Nanobody variants against a PAS domain-containing protein from Nisaea

Target sequence, possibly a single domain of the protein: MILGHYRADHKYQRVHRHACNRAEGLLAYWHASSKDGSIPDRNAFNPHALQKWLGFISVYKYVEKLDDFVNALEGTLITQITGQDWTGKLASDVDRRFGSTFLDDLHDIRVSRAPLMDHVKIYQKDYKSATRLLLPIANKGSQEVDQVFLGLFPDWS

Starting nanobody (VHH): QVQLQESGGGLVQAGGSLRLSCKASGIILKLYRTTWYRQAPGKERELVALIYRRGSTYTVDSVKGRFTISRDNVQNTVYLEMNNLKPEDTAVYYCNARLSRNSPDYWGQGTQVTVSS

In silico complex, binder last:
């Protein structure tokens, strides 16, 4: 009965092939940065390494006191896609705005320690959707997931 | 078969208190994000409070400090404790449960809350 958001399949997204290719490329980079099944270090996820995905990436950092995630870095295209700059806002703020399950999704990534790729609707663009990628990233040297990288690639381009 | 059944509504004078219950069958509410919405006549449905799977909660500013959402996992029930009620709180209150963005929502049929002055 537990439905896993893990393993969502987006093979039907033919009109968004460029978005799917970008998401798959970033996911492949995450896997290439993983050593022996470990969580990639944030040093491997720096702006220079992520150059071809910049703008489509936001970083959500876990805040233990709140049991929530703060947007520490907002990709400019994500601001355009969502219609709001989320810098400094919490994942729960996103949920209140859109009626989404984003905070729970981020916690699932922290616990599973595995990436998720799925397909989401963009509410302020009622007819549009995006490929979403959630990537667990570890604090340097700890293997604790302390942040999740969000890739958001609109199906319409 | 999934059912969410709201109860605990009714007529109350301003300043009074009510506790709404949302009892679920066919799902386990601790695996769901549960939200209370309300809809006054002629108005759009609005979010009032929610509780996440991990137990953290949110209430909108207009009811903050007066309304409290909670969950009893043994009874599979989510509550909305409403204190210091005001006439503007008059609405039909709905319970909603959602597992993920790509899953269907479940809705109760609603319970009427009427606050007289």
């Amino acid at each position: 009965m537990i439905l896993g958001h893990y393993r969502a399949d987006h093979k039907y997204q033919r009109v968004h092939r460029h978005a799917c290719n970008r998401a798959e490329g970033l996911l492949a980079y995450w896997h290439a940065s993983s050593k022996d099944g470990s969580i990639p270090d944030r040093n491997a996820f720096n702006p220079h390494a992520l150059q071809k995905w910049l703008g489509f990436i936001s970083v959500y950092k876990y805040v233990e006191k709140l049991d929530d995630f703060v947007n520490a870095l907002e990709g400019t295209l994500i601001t355009q896609i969502t219609g709001q700059d989320w810098t400094g806002k919490l994942a729960s703020d996103v949920d209140r705005r859109f009626g989404s399950t984003f905070l729970d999704d981020l916690h699932d990534i922290r616990v599973s320690r595995a990436p998720l790729m799925d397909h989401v609707k963009i509410y302020q663009k009622d007819y549009k959707s995006a490929t979403r990628l959630l990537l667990p990233i570890a604090n340097k040297g700890s293997q604790e997931v302390d942040q999740v990288f969000l890739g958001l690639f609109p199906d319409w381009s | 078969q999934v059912q969410l059944q709201e109860s605990g509504g009714g007529l109350v004078q301003a300043g009074g208190s009510l506790r709404l219950s949302c009892k679920a069958s066919g799902i386990i509410l601790k695996l769901y994000r549960t939200t209370w919405y309300r809809q006054a006549p002629g108005k759009e449905r609005e979010l009032v409070a929610l509780i996440y799977r991990r137990g953290s909660t949110y209430t909108v500013d207009s009811v903050k400090g007066r309304f409290t959402i909670s969950r009893d996992n043994v009874q599979n029930t989510v509550y909305l404790e409403m204190n210091n009620l005001k006439p503007e709180d008059t609405a039909v209150y709905y319970c909603n449960a959602r597992l993920s963005r790509n899953s269907p929502d479940y809705w109760g049929q609603g319970t009427q809350v009427t606050v007289s002055s």

The site is a largely helical stretch of the target from S92 to R110, with acidic D95, D104, D105 and D108 and a loop at G99 and S100. Strand residues D67, L116 and D118 and helical L3 and R7 also border it. Each chain is numbered sequentially, so binder positions do not follow an antibody scheme. All structures here, and every rise or fall in binding, are computed and have not been checked by measurement. Mutations are always in the binder, and each variant is built on the running best.

1. With R98->S and L99->Y in CDR3, predicted binding stays about where it is. Binder R98 rests against target T101, which the short serine only grazes, and position 99 brushes that threonine as either leucine or tyrosine. Elsewhere, binder R33 gains contact with target T101 while binder Y52 loses target S92, so the changes may offset each other. The starting design remains the running best.

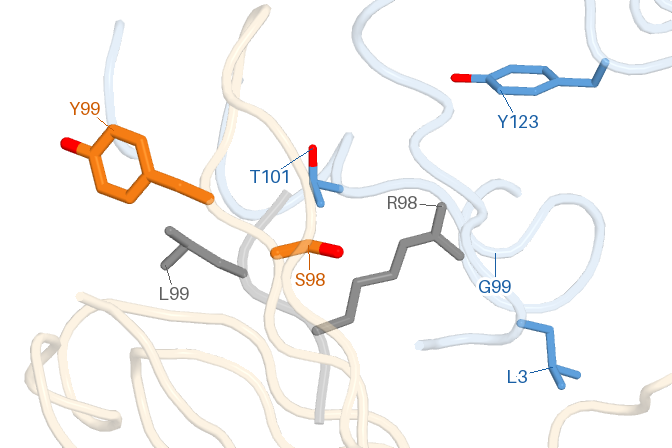
R98->S and L99->Y near target L3, G99, T101 and Y123, with old side chains in gray, new ones in orange and target residues in blue. Only one of the repeated predictions is pictured each time, with dashes for its possible hydrogen bonds; some don't hold up in repeat predictions, and the text doesn't count them.

2. Y52->K, in CDR2, is a predicted regression from the running best. The tyrosine lies against target S92, D95 and L103 and hydrogen-bonds to D95, whereas the lysine variant cannot be placed reliably on the target. Lysine could in principle pair with an aspartate, but it probably cannot replace a flat ring against L103. Y52 stays.

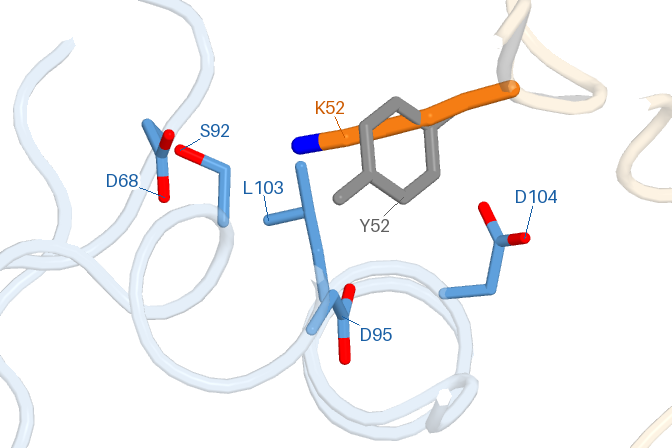
Y52->K laid onto the earlier design's pose, with target D68, S92, D95, L103 and D104.

3. Were the binder to take on Y52->F, the expected result would be a loss of binding. Phenylalanine keeps the ring and lacks only the hydroxyl, yet no dependable complex emerges. This suggests that the hydrogen bond to target D95 is an important part of what tyrosine supplies. The mutation is dropped.

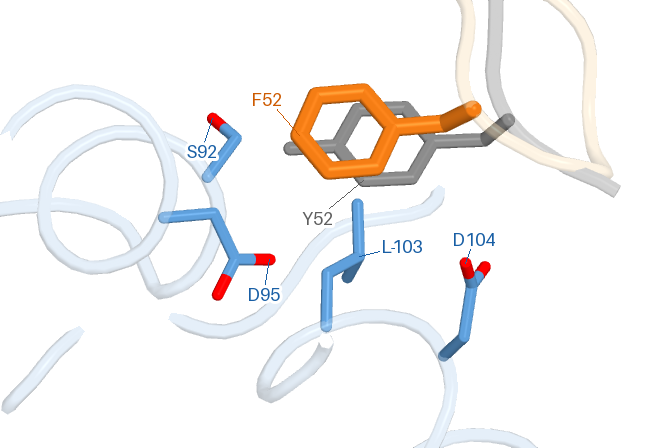
Y52->F beside target S92, D95, L103 and D104.

4. Y52->N weakens predicted affinity for the target, and the binding arrangement is again uncertain. Asparagine can donate a hydrogen bond, but it is much shorter and has no ring to cover target L103. Taken with the lysine and phenylalanine variants, this implies that the position needs both a broad surface and a donor that reaches target D95. Tyrosine is kept.

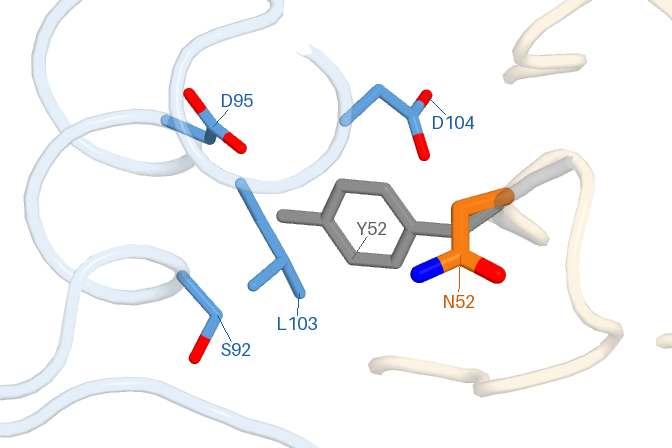
Y52->N superimposed on the earlier design's pose, with target S92, D95, L103 and D104.

5. Computed for R53->K in CDR2 with N102->G in CDR3: tighter binding to the target. Binder R53 forms salt bridges with target D104 and D108 and hydrogen-bonds to the D104 backbone. Lysine retains only the D108 bridge and the close fit against D104. Glycine gives up the asparagine's hydrogen bond to the backbone of target H119, and the binder settles differently. These lost contacts do not explain the gain, and neither mutation can be credited alone. The pair becomes the running best.

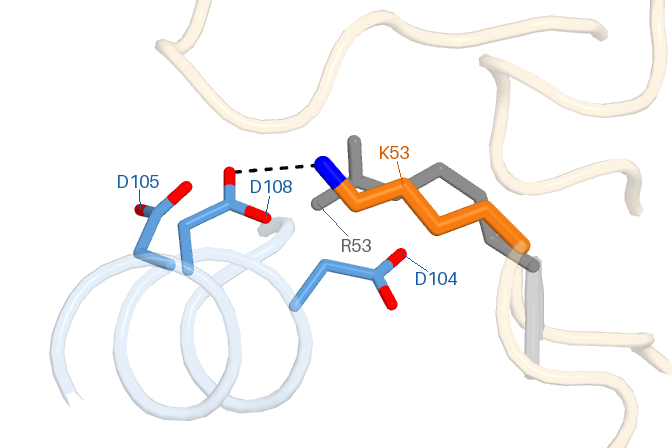
R53->K beside target D104, D105 and D108.

6. With Y52->H in CDR2 and R101->S in CDR3, predicted binding goes down. In the running best, binder Y52 hydrogen-bonds to target D95 and lies against D95, L103 and D104, while binder R101 only skims target H5, T101, D105 and D118. The variant has no trustworthy placement. The other replacements at 52 make the smaller histidine ring a likely cause, though the serine may contribute. Neither is kept.

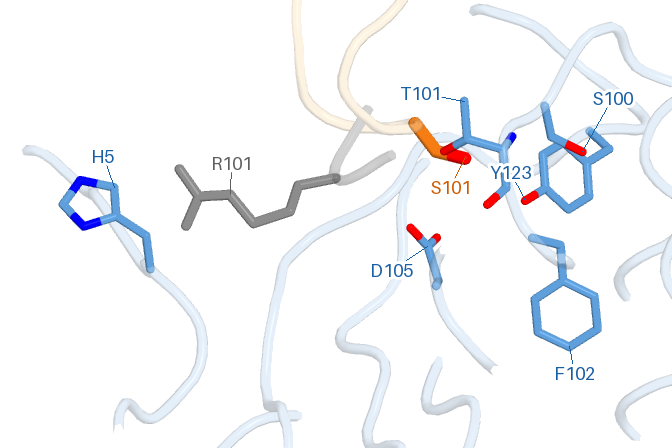
R101->S laid onto the earlier design's pose, with target H5, S100, T101, F102, D105 and Y123.

7. L99->Y, this time alone, is modelled as a regression from the running best. The CDR3 leucine makes only glancing contact with target T101, and with tyrosine the complex is uncertain. So faint a contact does not account for the loss. The same mutation is tolerated alongside R98->S in the starting design, so its effect may depend on the surrounding loop. L99 stays.

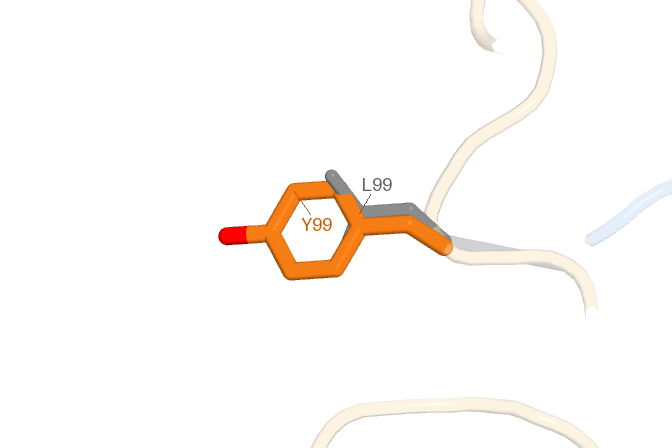
L99->Y, with no target residue close enough to be drawn.

8. Were the binder to take on K53->S, the predicted result would be a large loss of binding. The lysine lies along target D104 and forms a salt bridge with D108, and the serine variant finds no convincing position. Arginine and lysine both bring length and positive charge to this acidic patch, and serine's lack of both probably explains the drop. K53 is retained.

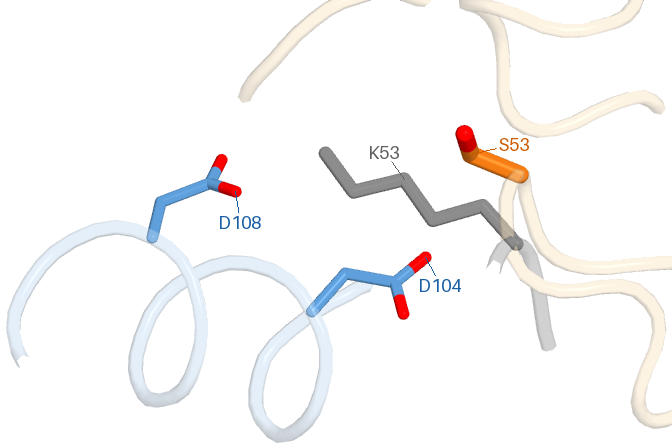
K53->S beside target D104 and D108.

9. Y58->K, in CDR2, sharply weakens predicted affinity. The tyrosine rests against target R96, and with lysine there is no reliable model of the complex. An aromatic face is a good partner for arginine, whereas lysine would remove that face and set one positive charge near another. The mutation is discarded.

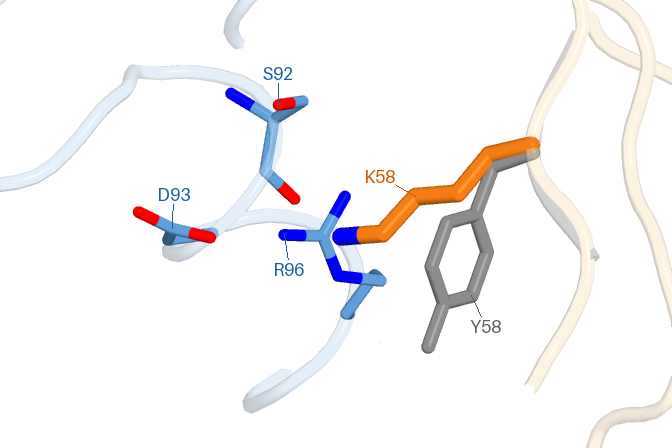
Y58->K superimposed on the earlier design's pose, with target S92, D93 and R96.

10. Computed for Y58->W: tighter binding to the target. Tryptophan lies against target R96 just as tyrosine does, so no new partner accounts for the gain. Its larger, electron-rich ring system plausibly makes a better surface for the arginine, a reading that also fits the result with lysine. W58 joins the running best.

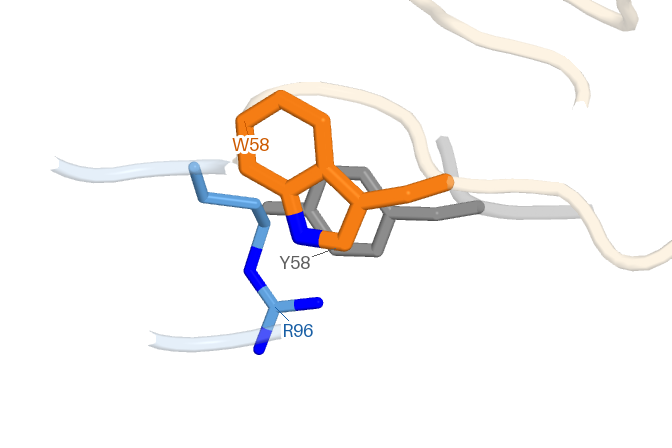
Y58->W beside target R96.

11. With R54->N in CDR2 and R98->F in CDR3, predicted binding falls steeply. Binder R54 forms a salt bridge with target D67 and leans on H107, although it sits near the like-charged R110. Binder R98 now hydrogen-bonds to the backbone of target G99 as well as touching T101. The variant cannot be positioned with confidence. Neither replacement is charged, but the pair alone cannot show which matters more. Both are dropped.

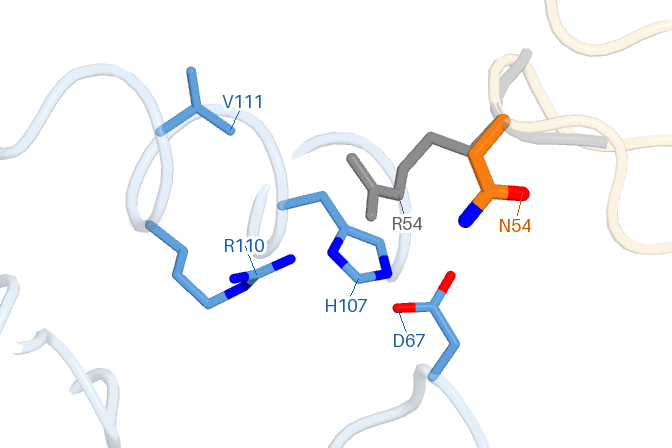
R54->N laid onto the earlier design's pose, with target D67, H107, R110 and V111.

12. R98->F by itself is a predicted regression from the running best. Phenylalanine keeps the contact with target T101 but loses the hydrogen bond to the G99 backbone, and a rigid ring may suit this spot less well than a flexible polar chain. The loss is smaller than in variant 11, which suggests that R54->N adds a cost of its own. R98 stays.

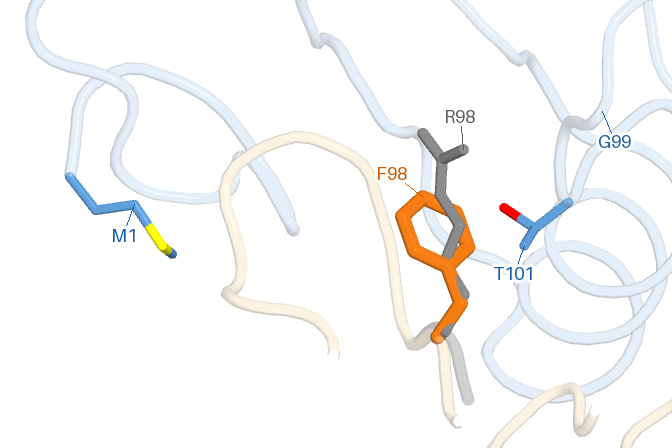
R98->F near target M1, G99 and T101.

13. Were the binder to take on R54->K in CDR2 and S100->Y in CDR3, a large loss of binding would be expected. Binder S100 hydrogen-bonds through its backbone to target T101, sits against D104 and hydrogen-bonds to D108. No credible complex is found for the variant. Tyrosine may crowd the serine's space, and lysine, despite its charge, may not reproduce the arginine's hold on target D67 and H107. The two effects cannot be separated, and neither mutation is kept.

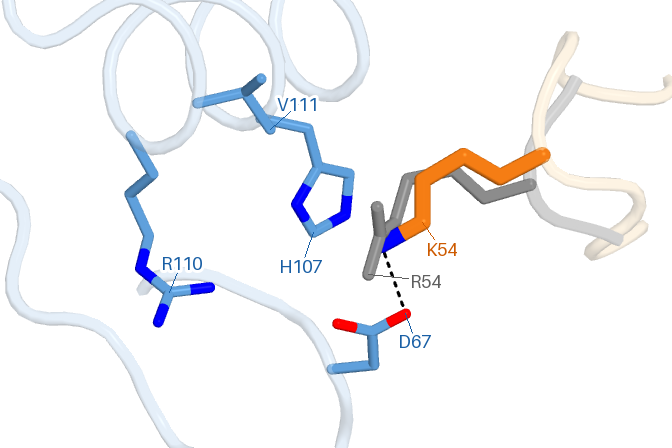
R54->K beside target D67, H107, R110 and V111.

14. R33->M, in CDR1, greatly improves predicted affinity. The arginine hydrogen-bonds to the backbone of target G99 and S100 and touches T101, while methionine lies against the same residues without those bonds. The binder repositions, with its K53 gaining a backbone hydrogen bond to target D104 and its Y52 leaving target S92. A flexible, uncharged chain may fit this loop without the cost of burying a charge, though the new position could matter as much. M33 is carried forward.

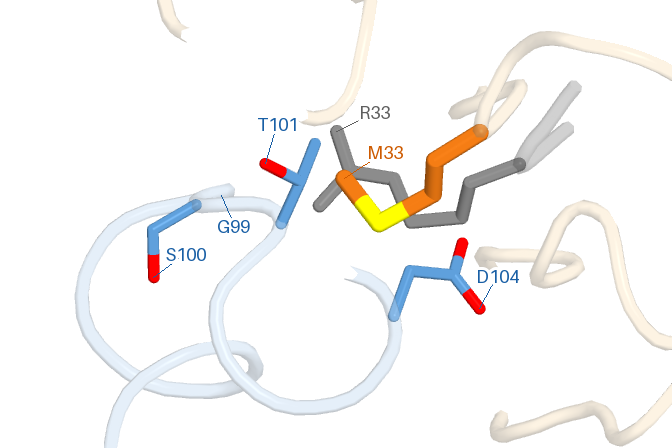
R33->M beside target G99, S100, T101 and D104.

15. Computed for L50->A in CDR2 with R98->K in CDR3: tighter binding to the target. Binder L50 only grazes target D95, and alanine makes no lasting contact. Lysine stays against target T101 but gives up the hydrogen bond to G99, so that bond appears dispensable here.

The binder moves again. Its framework residue L47 meets target G99, its Y52 regains target S92 and its W58 reaches target D95, while its M33 leaves target G99 and S100. The smaller alanine may make room for this fit, but neither mutation is tested alone. Both enter the running best.

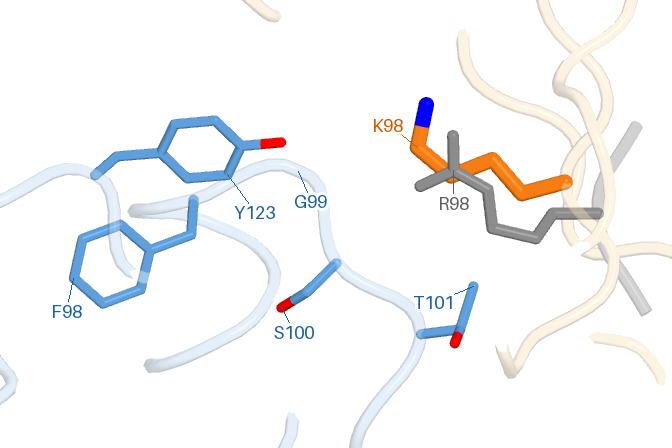
R98->K near target F98, G99, S100, T101 and Y123.

16. With R54->E in CDR2 and R101->F in CDR3, predicted binding drops heavily, and the placement becomes unreliable. Glutamate might suit target R110, but it replaces the salt bridge to target D67 with a likely repulsion. Phenylalanine replaces an arginine that touches target L116 and lies near the like-charged R7. The charge reversal is a plausible culprit, though it is not isolated. Neither mutation is kept.

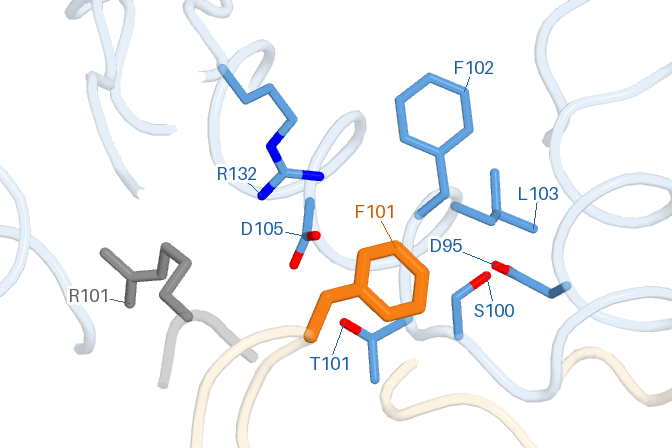
R101->F laid onto the earlier design's pose, with target D95, S100, T101, F102, L103, D105 and R132.

17. R101->Y is modelled as about level with the running best. The CDR3 residue leaves target L116 and R7 to lie against target H119, V120 and K121. It hydrogen-bonds to the K121 backbone and, through its own backbone, to target T101. Binder S100 meanwhile loses its hydrogen bond to target D105, which may cancel the benefit. That a ring is tolerated here points further toward R54->E in variant 16. The running best is unchanged.

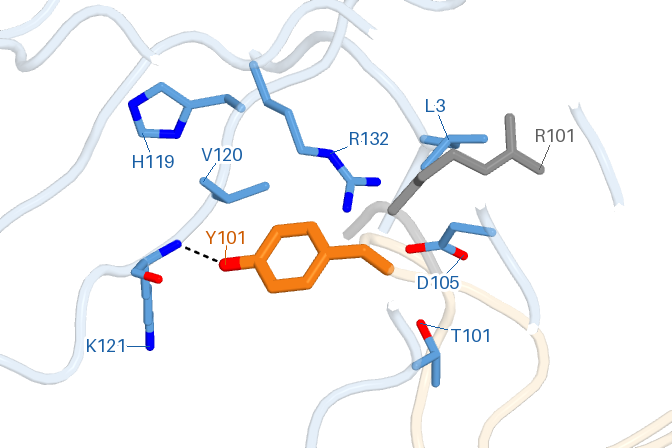
R101->Y among target L3, T101, D105, H119, V120, K121 and R132.

The best design overall is variant 15, carrying R33->M, L50->A, R53->K, Y58->W, R98->K and N102->G. It is predicted to bind far better than the starting design, with a confidently modelled interface.

Final sequence: QVQLQESGGGLVQAGGSLRLSCKASGIILKLYMTTWYRQAPGKERELVAAIYKRGSTWTVDSVKGRFTISRDNVQNTVYLEMNNLKPEDTAVYYCNAKLSRGSPDYWGQGTQVTVSS

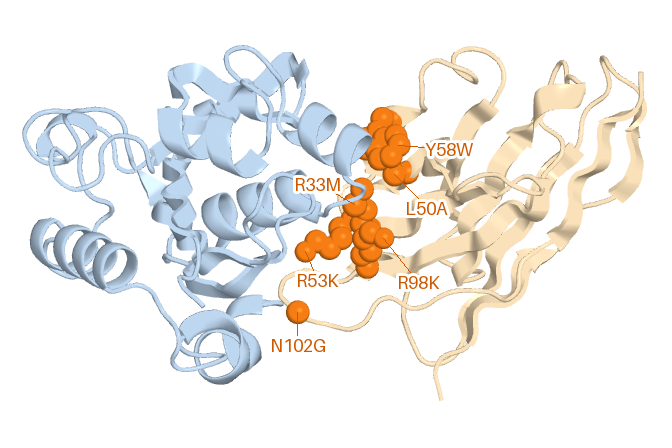
The whole final complex, with the target in pale blue, the binder in pale orange and the side chains that differ from the start as orange spheres.

For this target, the predictions favor an interface carried by the binder's CDR2. They call for tyrosine at 52 to cover target L103 and hydrogen-bond to D95, a long positive side chain at 53 for target D104 and D108, and an aromatic at 58, preferably tryptophan, against target R96. Arginine at 54, paired with target D67, looks worth keeping, although it is only ever changed alongside another position.

Around target G99 to T101, the predictions favor methionine over arginine at binder position 33, with binder L47 touching G99 and a flexible residue such as lysine at 98. Small residues at binder positions 50 and 102 belong to favorable pairs but are untested alone, and 101 accepts arginine or tyrosine. The predictions argue against replacing binder Y52, putting serine at 53, facing target R96 with lysine, or adding a ring at 98 or 99 on its own. Less directly, they also discourage an acid at 54 and a bulky residue at 100.